Nanobody variants against an actinomycete peptidase

The target is a peptidase from Actinomycetes, with this sequence: MRARRRAARGPLALPGPLSPASVPAHRTPREEFDHLVAGVLAPLEKHFDAEPDEVEVVVEDVPLLPADWTDEVPLSNLSRRGDVALVVLYRRPLTDRCTSRVELEDRVWDVVLHRLAEVWQVSPDDLDPR

Its site combines a loop, a strand and a neighbouring helix. The ranked series of variants starts from this nanobody: QVQLVETGGGLVQPGGSLRLSCTASGFTSNNALENWVRQAPGKGLEWLSGIRVDDGKIYYADSVKGRFTISRDNAKNTLYLQMNSLQPDDTAVYFCARWEFITDWIIDTNWGQGTQVTVSS

Predicted starting complex, target first:
């Protein structure tokens, strides 16, 4: 399995159950983002099969932060435990920082590529199809 | 590579106290939040508390304010959780997690293996 999405909350997410799949007749903002992420992952599909370390790419709407949080709101989190890695993308922070779909796709691509390169201990250039 | 080692778990009677420790090594930056998180049997993860390594800013979940105290010995790179007035529903595996802030608001999170805390008669 290449990549899976989860609706777990917070920047400390570990692998776990997914949210209910009930959706309206048109795409919600979450569904739009999920579709964008799937498009970003498609060119990288073969690397998930070839690489020994297991990694999942998941989407959360927002990180779970204390009410008095004063630090920067994270866009992404690479969470590791043992040999399992979880790349979390925070939808709301990511979309709020971008002014167009093209910019968002580029940002998500860059984040995913570099996080996967770190997990697999390779150069991002080695993963980039071009 | 970042390694976190938790110690101090065990069996304690209701109303008792326990102090957890987590020693961190292999990190390259003090721009980090060190956290305690627990997972009770059959439950999801519950974030409890965090402390900023560089300036000592402390955060607590409402569920543990007043009973749990987070602290850090910066010379030993050791994070502590003092847990008082423990009750059976505090039974869980307790993890430390180190949240490193990377360029562009990107985080690396590393987890310890966890330490079991059991509160029972």
């Amino acid at each position: 399995m290449r990549a899976r999405r989860r609706a777990a909350r917070g920047p400390l997410a570990l692998p776990g159950p997914l949210s209910p799949a009930s959706v309206p007749a048109h795409r919600t903002p979450r569904e739009e983002f999920d579709h964008l992420v799937a498009g970003v992952l498609a060119p990288l599909e073969k690397h998930f099969d070839a690489e020994p370390d297991e990694v999942e790419v998941v989407v959360e709407d927002v990180p779970l932060l204390p009410a008095d949080w004063t630090d920067e709101v994270p866009l992404s989190n690479l969470s590791r435990r043992g040999d399992v890695a979880l790349v979390v993308l925070y939808r709301r922070p990511l979309t709020d920082r971008c002014t167009s779909r093209v910019e968002l796709e580029d940002r998500v691509w860059d984040v995913v590529l570099h996080r996967l390169a770190e997990v697999w201990q390779v150069s991002p250039d080695d993963l980039d199809p071009r | 590579q970042v390694q976190l080692v938790e110690t101090g778990g065990g069996l304690v009677q209701p109303g008792g106290s326990l102090r957890l420790s987590c020693t961190a090594s292999g990190f390259t930056s003090n721009n980090a939040l060190e956290n305690w998180v627990r997972q009770a049997p059959g439950k999801g993860l519950e974030w409890l508390s965090g402390i900023r390594v560089d300036d000592g800013k402390i955060y607590y979940a409402d569920s543990v304010k007043g009973r749990f105290t987070i602290s850090r010995d910066n010379a030993k790179n050791t994070l502590y959780l003092q847990m008082n007035s423990l009750q059976p529903d505090d039974t869980a595996v307790y993890f430390c997690a180190r949240w490193e802030f990377i360029t562009d608001w990107i985080i690396d999170t590393n987890w310890g293996q966890g330490t079991q805390v059991t509160v029972s008669s």

On the target, the loop segment spans Leu64 to Leu75, the strand runs from Ser76 to Arg81, and the helix presents Val111, Arg115 and Glu118. The binder's CDR3 pairs with the strand, while all three CDRs and the framework meet the loop. Numbering is sequential along each chain, and every mutation is in the binder. All structures are computed rather than measured, so every effect on binding is a prediction.

In the first trial, with lysine in place of Arg52 and phenylalanine in place of Ile106, the predicted affinity rises sharply. Lys52, in CDR2, keeps the salt bridge to target Asp71. In CDR3, Ile106 only grazes target Ser76, Val111 and Arg115, whereas phenylalanine rests against them. The ring plausibly fills the space between strand and helix, although the effects of the mutations cannot be separated. This variant becomes the working design.

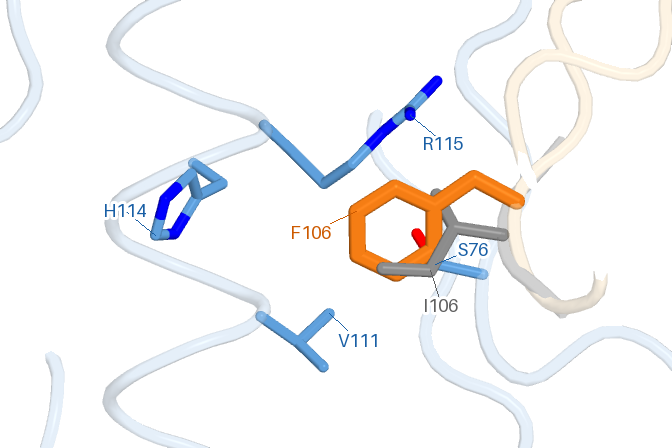
Phenylalanine in place of Ile106 is shown near target Ser76, Val111, His114 and Arg115, with the old side chain gray, the new one orange and the target residues blue. In every panel, a dashed line is a polar contact in that particular model; the text counts only contacts that most of the models share.

Valine in place of Lys52, together with glycine in place of Asn110, appears highly detrimental to predicted binding. The short, uncharged valine gives up the salt bridge to target Asp71 and merely brushes target Trp69. Glycine loses a faint contact with target Arg80 and may loosen CDR3, so either mutation could contribute. Neither is kept.

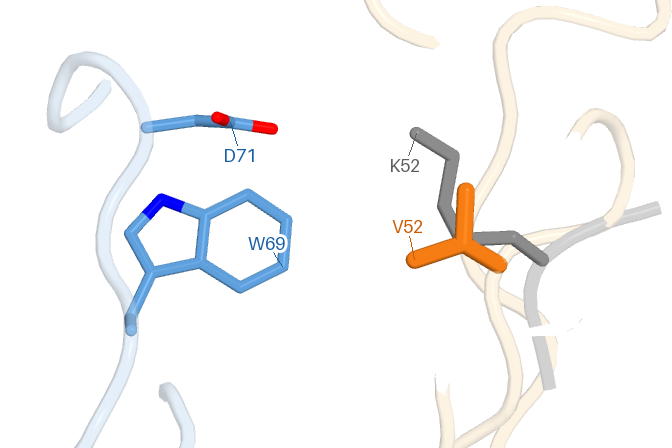
Valine in place of Lys52 is shown with target Trp69 and Asp71.

If the working design takes isoleucine in place of Leu33 and valine in place of Ile107, it is expected to bind less strongly. Residue 33, in CDR1, still lies against target Trp69. Residue 107, in CDR3, retains its backbone hydrogen bonds and its packing against target Pro74 and Asn77. The contacts do not explain the decline, and the pair is set aside.

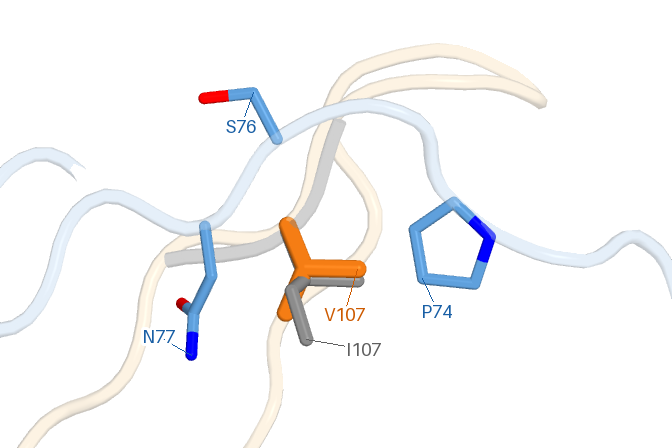
Valine in place of Ile107 is shown with target Pro74, Ser76 and Asn77.

With tryptophan in place of Phe101 and leucine in place of Thr109, both in CDR3, the computed affinity falls. Either aromatic ring at 101 meets target Trp69. Leucine, lacking a hydroxyl, touches target Asn77 without hydrogen bonding to it, and loses threonine's contact with target Ser79 and backbone bond to target Arg80. Weaker strand pairing may account for part of the cost. The working design is unchanged.

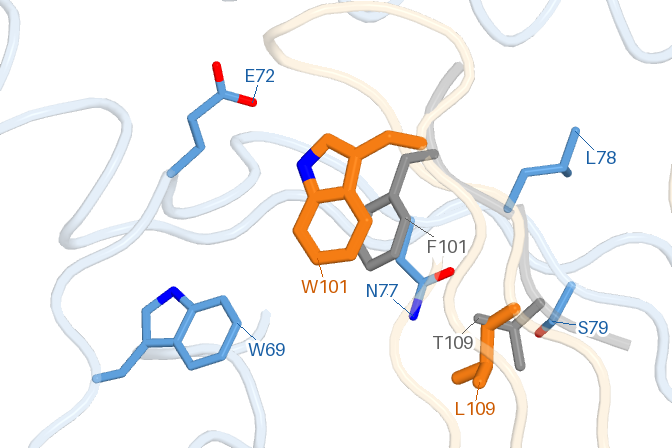
Leucine in place of Thr109 and tryptophan in place of Phe101 are shown with target Trp69, Asn77, Leu78 and Ser79.

Aspartate in place of Phe106, combined with glutamine in place of Asp108, appears detrimental to modelled binding. Aspartate hydrogen bonds to target Ser76 but lacks the ring's packing against target Val111 and Arg115. Further along CDR3, neutral glutamine gives up the salt bridge to target Arg115 for glancing contacts. Both mutations thus seem to loosen the hold on the helix, and both are dropped.

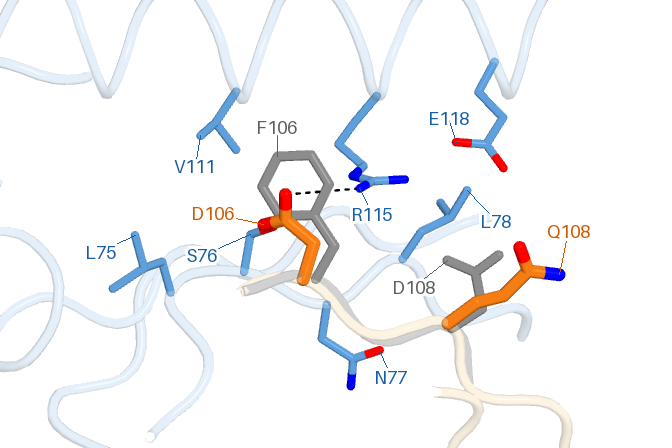
Aspartate in place of Phe106 and glutamine in place of Asp108 are shown with target Ser76, Val111, Arg115 and Glu118.

If CDR3 instead carries glutamate in place of Asp104 and serine in place of Asp108, the binder is predicted to bind less strongly. Either acid at 104 hardly reaches target Glu72. Serine removes a negative charge from beside target Glu118, but also removes the salt bridge to target Arg115, which may matter more. The working design keeps both aspartates.

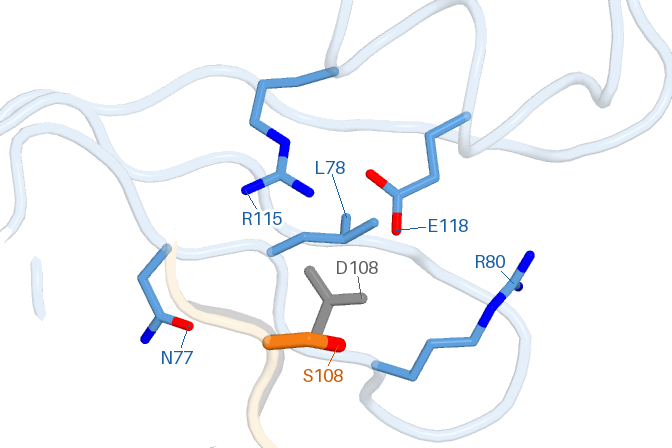
Serine in place of Asp108 is shown with target Asn77, Leu78, Arg115 and Glu118.

With lysine in place of Tyr59, the predicted affinity falls steeply. This CDR2 tyrosine lies across target Pro66, Asp68 and Trp69. Lysine trades that packing for a salt bridge to target Asp68, while the bridge between binder Lys52 and target Asp71 disappears. This part of the loop seems better served by a broad ring than by a complementary charge, and Tyr59 stays.

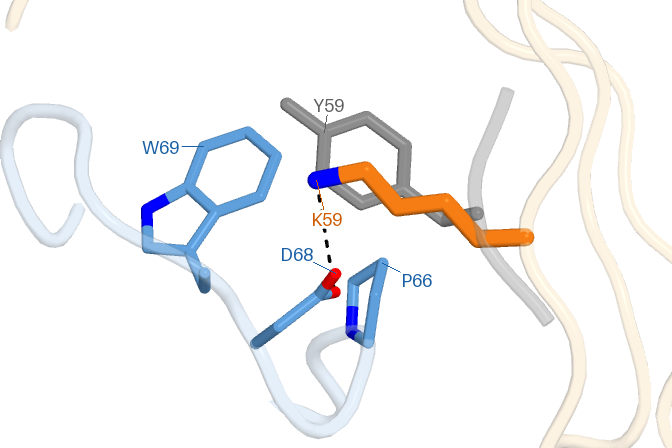
Lysine in place of Tyr59 is shown with target Pro66, Asp68 and Trp69.

Asparagine in place of Ile107 appears detrimental to computed binding. It still touches target Pro74 and Asn77, stays paired with the strand and adds hydrogen bonds to Asn77, but the backbone bond to target Arg115 is lost. The new bonds may not repay that loss and the cost of stripping water from an amide beside a nonpolar proline ring. Ile107 is retained.

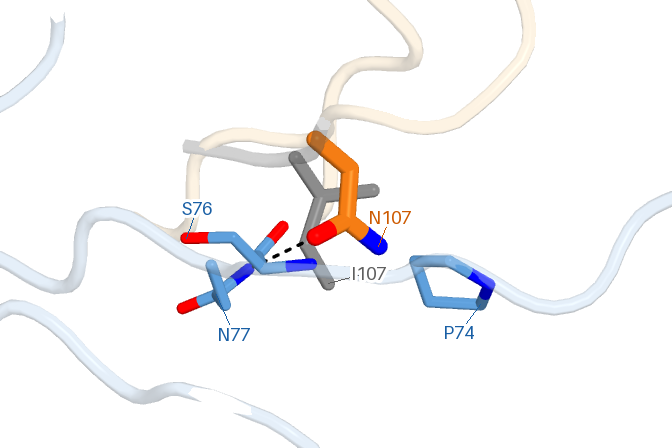
Asparagine in place of Ile107 is shown with target Pro74, Ser76 and Asn77.

If the binder has leucine in place of Phe101 and tryptophan in place of Ile102, it is expected to bind less strongly. Leucine only skims target Trp69 and Asp71, where phenylalanine sits against Trp69, and neither residue at 102 makes a lasting target contact. Lost aromatic packing is a plausible cause, though this trial does not isolate it. Neither mutation is carried forward.

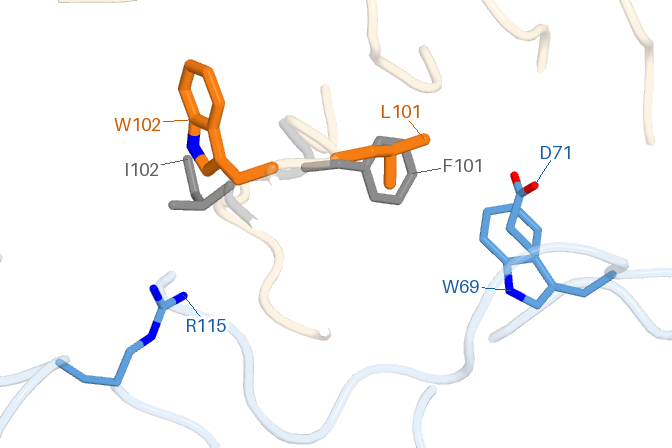
Leucine in place of Phe101 and tryptophan in place of Ile102 are shown with target Trp69, Asp71 and Arg115.

With leucine in place of Asp108, the modelled affinity falls. Leucine settles against target Leu78, but target Arg115 loses both the salt bridge and its hydrogen bond to the backbone of binder Ile107. Hydrophobic contact here apparently does not compensate for polar links to the helix, and the mutation is discarded.

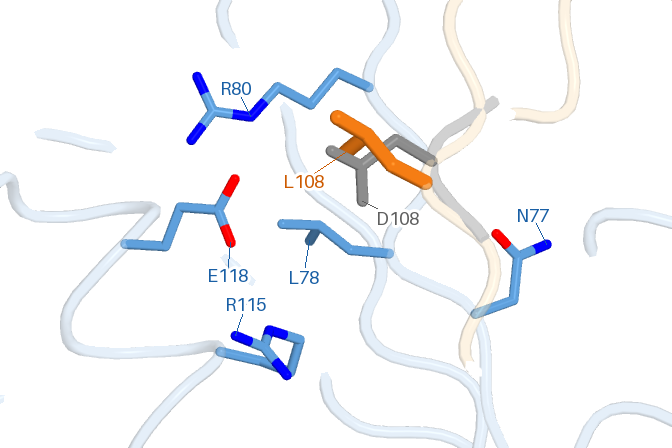
Leucine in place of Asp108 is shown with target Leu78, Arg115 and Glu118.

Proline in place of Trp105, together with asparagine in place of Asp108, appears beneficial to predicted binding. Proline preserves the packing against target Glu72 and Leu75 and the backbone bond to Leu75, and may stiffen CDR3. Asparagine replaces the salt bridge with hydrogen bonds to target Arg115 and Glu118, which plausibly holds the helix without the repulsion between two acids. Binder Phe106 also gains contact with target Leu75. Neither mutation can be credited alone, and both enter the working design.

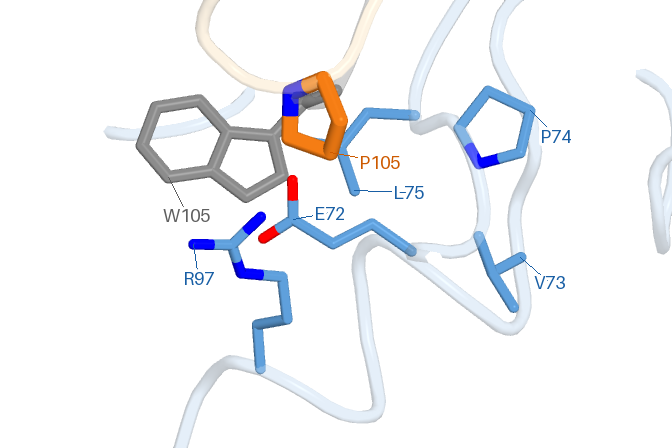
Proline in place of Trp105 is shown with target Glu72, Val73, Pro74 and Leu75.

If this design takes aspartate in place of Trp99 and tryptophan in place of Thr109, it is predicted to bind far less strongly. Beforehand, Trp99 in CDR3 lies against target Met1 and Leu65, and Thr109 hydrogen bonds to target Asn77 and Leu78. The variant cannot be placed reliably on the target, so its contacts are unknown. A charge among nonpolar groups and crowding at the strand are only possible explanations. The working design stands.

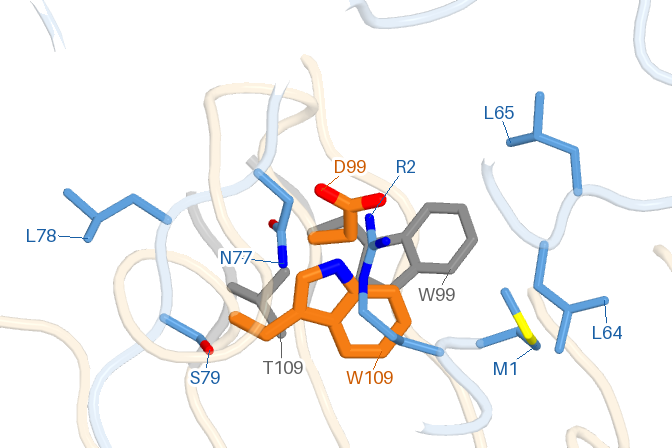
Tryptophan in place of Thr109 and aspartate in place of Trp99 are laid onto the earlier design's pose, near target Met1, Leu65, Asn77 and Leu78.

With isoleucine in place of Phe101, the expected affinity falls. Isoleucine still meets target Trp69, and hydrogen bonds form from binder Thr109 to target Arg80 and from binder Trp111 to target Ser79, but binder Phe106 leaves target Ser76. These mixed changes give no clear explanation, although a flat ring may suit the target's indole better than a branched chain does. Phe101 remains.

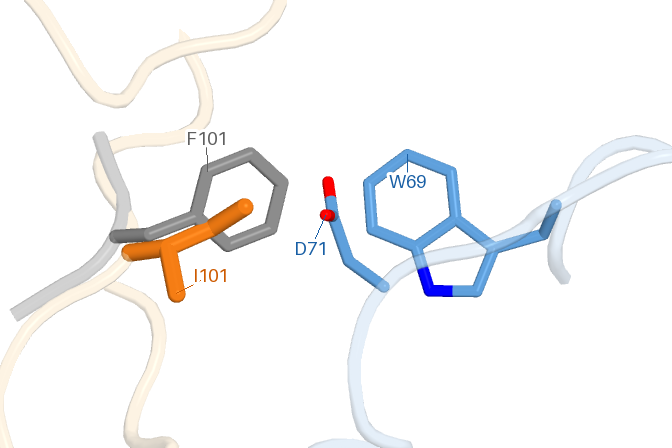
Isoleucine in place of Phe101 is shown with target Trp69 and Asp71.

Alanine in place of Pro105, paired with proline in place of Ile107, appears severely detrimental to modelled binding. Alanine holds target Leu75 but loses target Glu72. Pro107 loses the contact with target Asn77 and the backbone bond to target Ser76, consistent with proline having no amide hydrogen to donate. The binder also shifts, bringing its Asp104 near the like charge of target Glu72. Neither mutation is adopted.

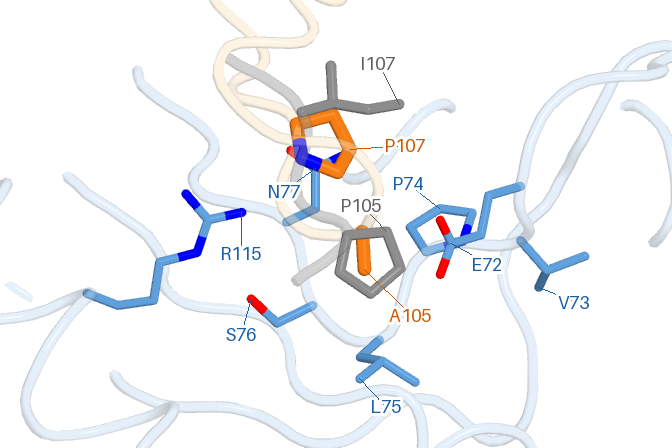
Proline in place of Ile107 and alanine in place of Pro105 are shown with target Glu72, Pro74, Leu75, Ser76 and Asn77.

If tryptophan in place of Phe101 is the only mutation, the binder is predicted to bind less strongly. Contact with target Trp69 persists, but the binder moves. Although it gains contacts along the strand, its Phe106 parts from target Arg115 and its Asp104 approaches the negatively charged target Glu72. The larger ring may fit only at the expense of other positions, and phenylalanine is kept.

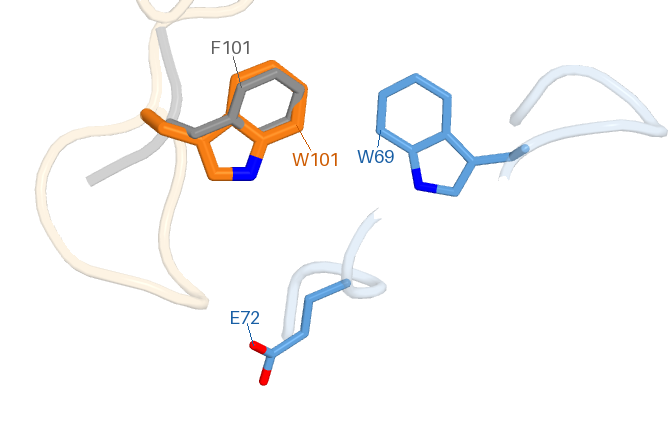
Tryptophan in place of Phe101 is shown with target Trp69 and Glu72.

With leucine in place of Asn35 and tyrosine in place of Ile107, the computed affinity falls sharply. Residue 35, in CDR1, has no persistent target contact in either form. Tyrosine hydrogen bonds to the backbone of target Glu72 but loses the packing against target Asn77 and the backbone bond to target Ser76. The binder is displaced, and its Pro105 and Phe106 lose some packing, which suggests that tyrosine is too bulky here. An effect of Leu35 within the binder is also possible. Both mutations are dropped.

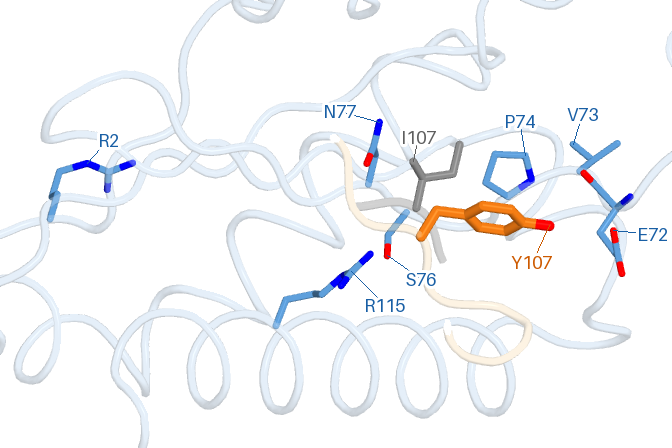
Tyrosine in place of Ile107 is shown with target Glu72, Pro74, Ser76 and Asn77.

Threonine in place of Leu33, along with histidine in place of Asn35, appears strongly detrimental to predicted binding. Residue 33 still touches target Trp69, and residue 35 still has no stable partner on the target. Among scattered changes elsewhere, binder Phe106 loses target Ser76 and binder Asp104 nears target Glu72. The contacts do not readily explain so large a decline, and the working design is left as it is.

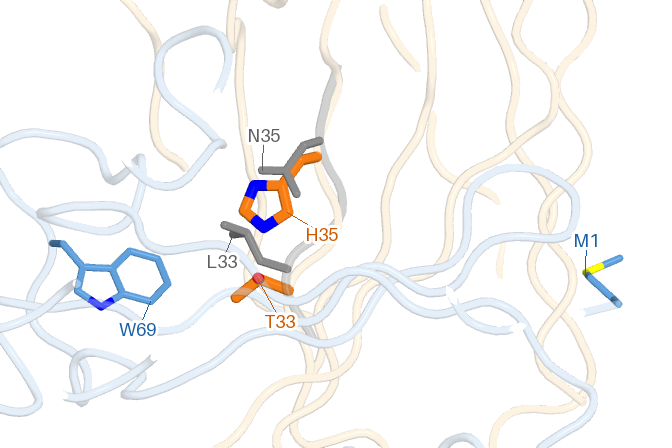
Threonine in place of Leu33 and histidine in place of Asn35 are shown with target Met1 and Trp69.

If the binder carries isoleucine in place of Trp99, it is expected to bind more strongly. Tryptophan rests against target Met1 and Leu65, whereas isoleucine only brushes target Leu64 and Leu65. The binder repositions, its Thr109 gains backbone hydrogen bonds with target Asn77 and Arg80, and its framework Trp111 gains a hydrogen bond to target Ser79. The smaller side chain may let CDR3 seat better along the strand. The mutation is kept.

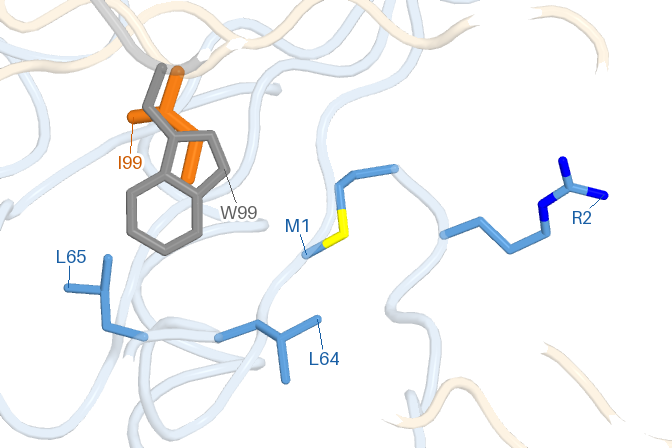
Isoleucine in place of Trp99 is shown with target Met1, Arg2, Leu64 and Leu65.

This variant, carrying Lys52, Ile99, Pro105, Phe106 and Asn108, is the best of the series. It ranks far above the start in predicted binding, and its interface is modelled with confidence. Its sequence is: QVQLVETGGGLVQPGGSLRLSCTASGFTSNNALENWVRQAPGKGLEWLSGIKVDDGKIYYADSVKGRFTISRDNAKNTLYLQMNSLQPDDTAVYFCARIEFITDPFINTNWGQGTQVTVSS

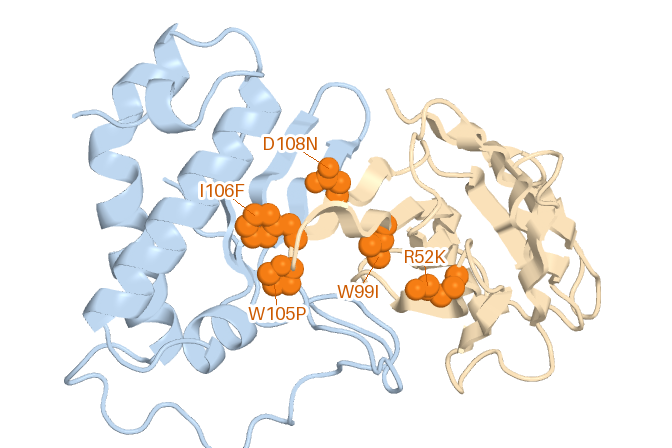
The whole final complex is shown with the target pale blue, the binder pale orange and the side chains that differ from the start as orange spheres.

At the target loop, the predictions favor nonpolar and aromatic side chains around Pro66 and Trp69, supplied by binder Leu33, Trp47, Tyr59 and Phe101, with a positive charge at binder position 52 facing target Asp71. Tyrosine at 59 fares much better than lysine, and phenylalanine at 101 better than isoleucine or tryptophan. At 99, isoleucine is preferred to tryptophan despite making less contact.

Along the target strand and adjoining Leu75, they favor backbone pairing through binder Pro105, Ile107, Thr109 and Trp111, with a medium-sized hydrophobic side chain at 107 and a small hydrogen-bonding one at 109. Toward the helix, they favor a ring at binder position 106 and a side chain at 108 that engages target Arg115 without repelling target Glu118, as asparagine does. The preferences at binder positions 33, 52, 105, 106 and 109, and that for Asn108, rest on paired mutations and are less certain. The predictions argue against interrupting the strand pairing, abandoning target Asp71 or Arg115, and adding bulk at binder positions 101 or 107.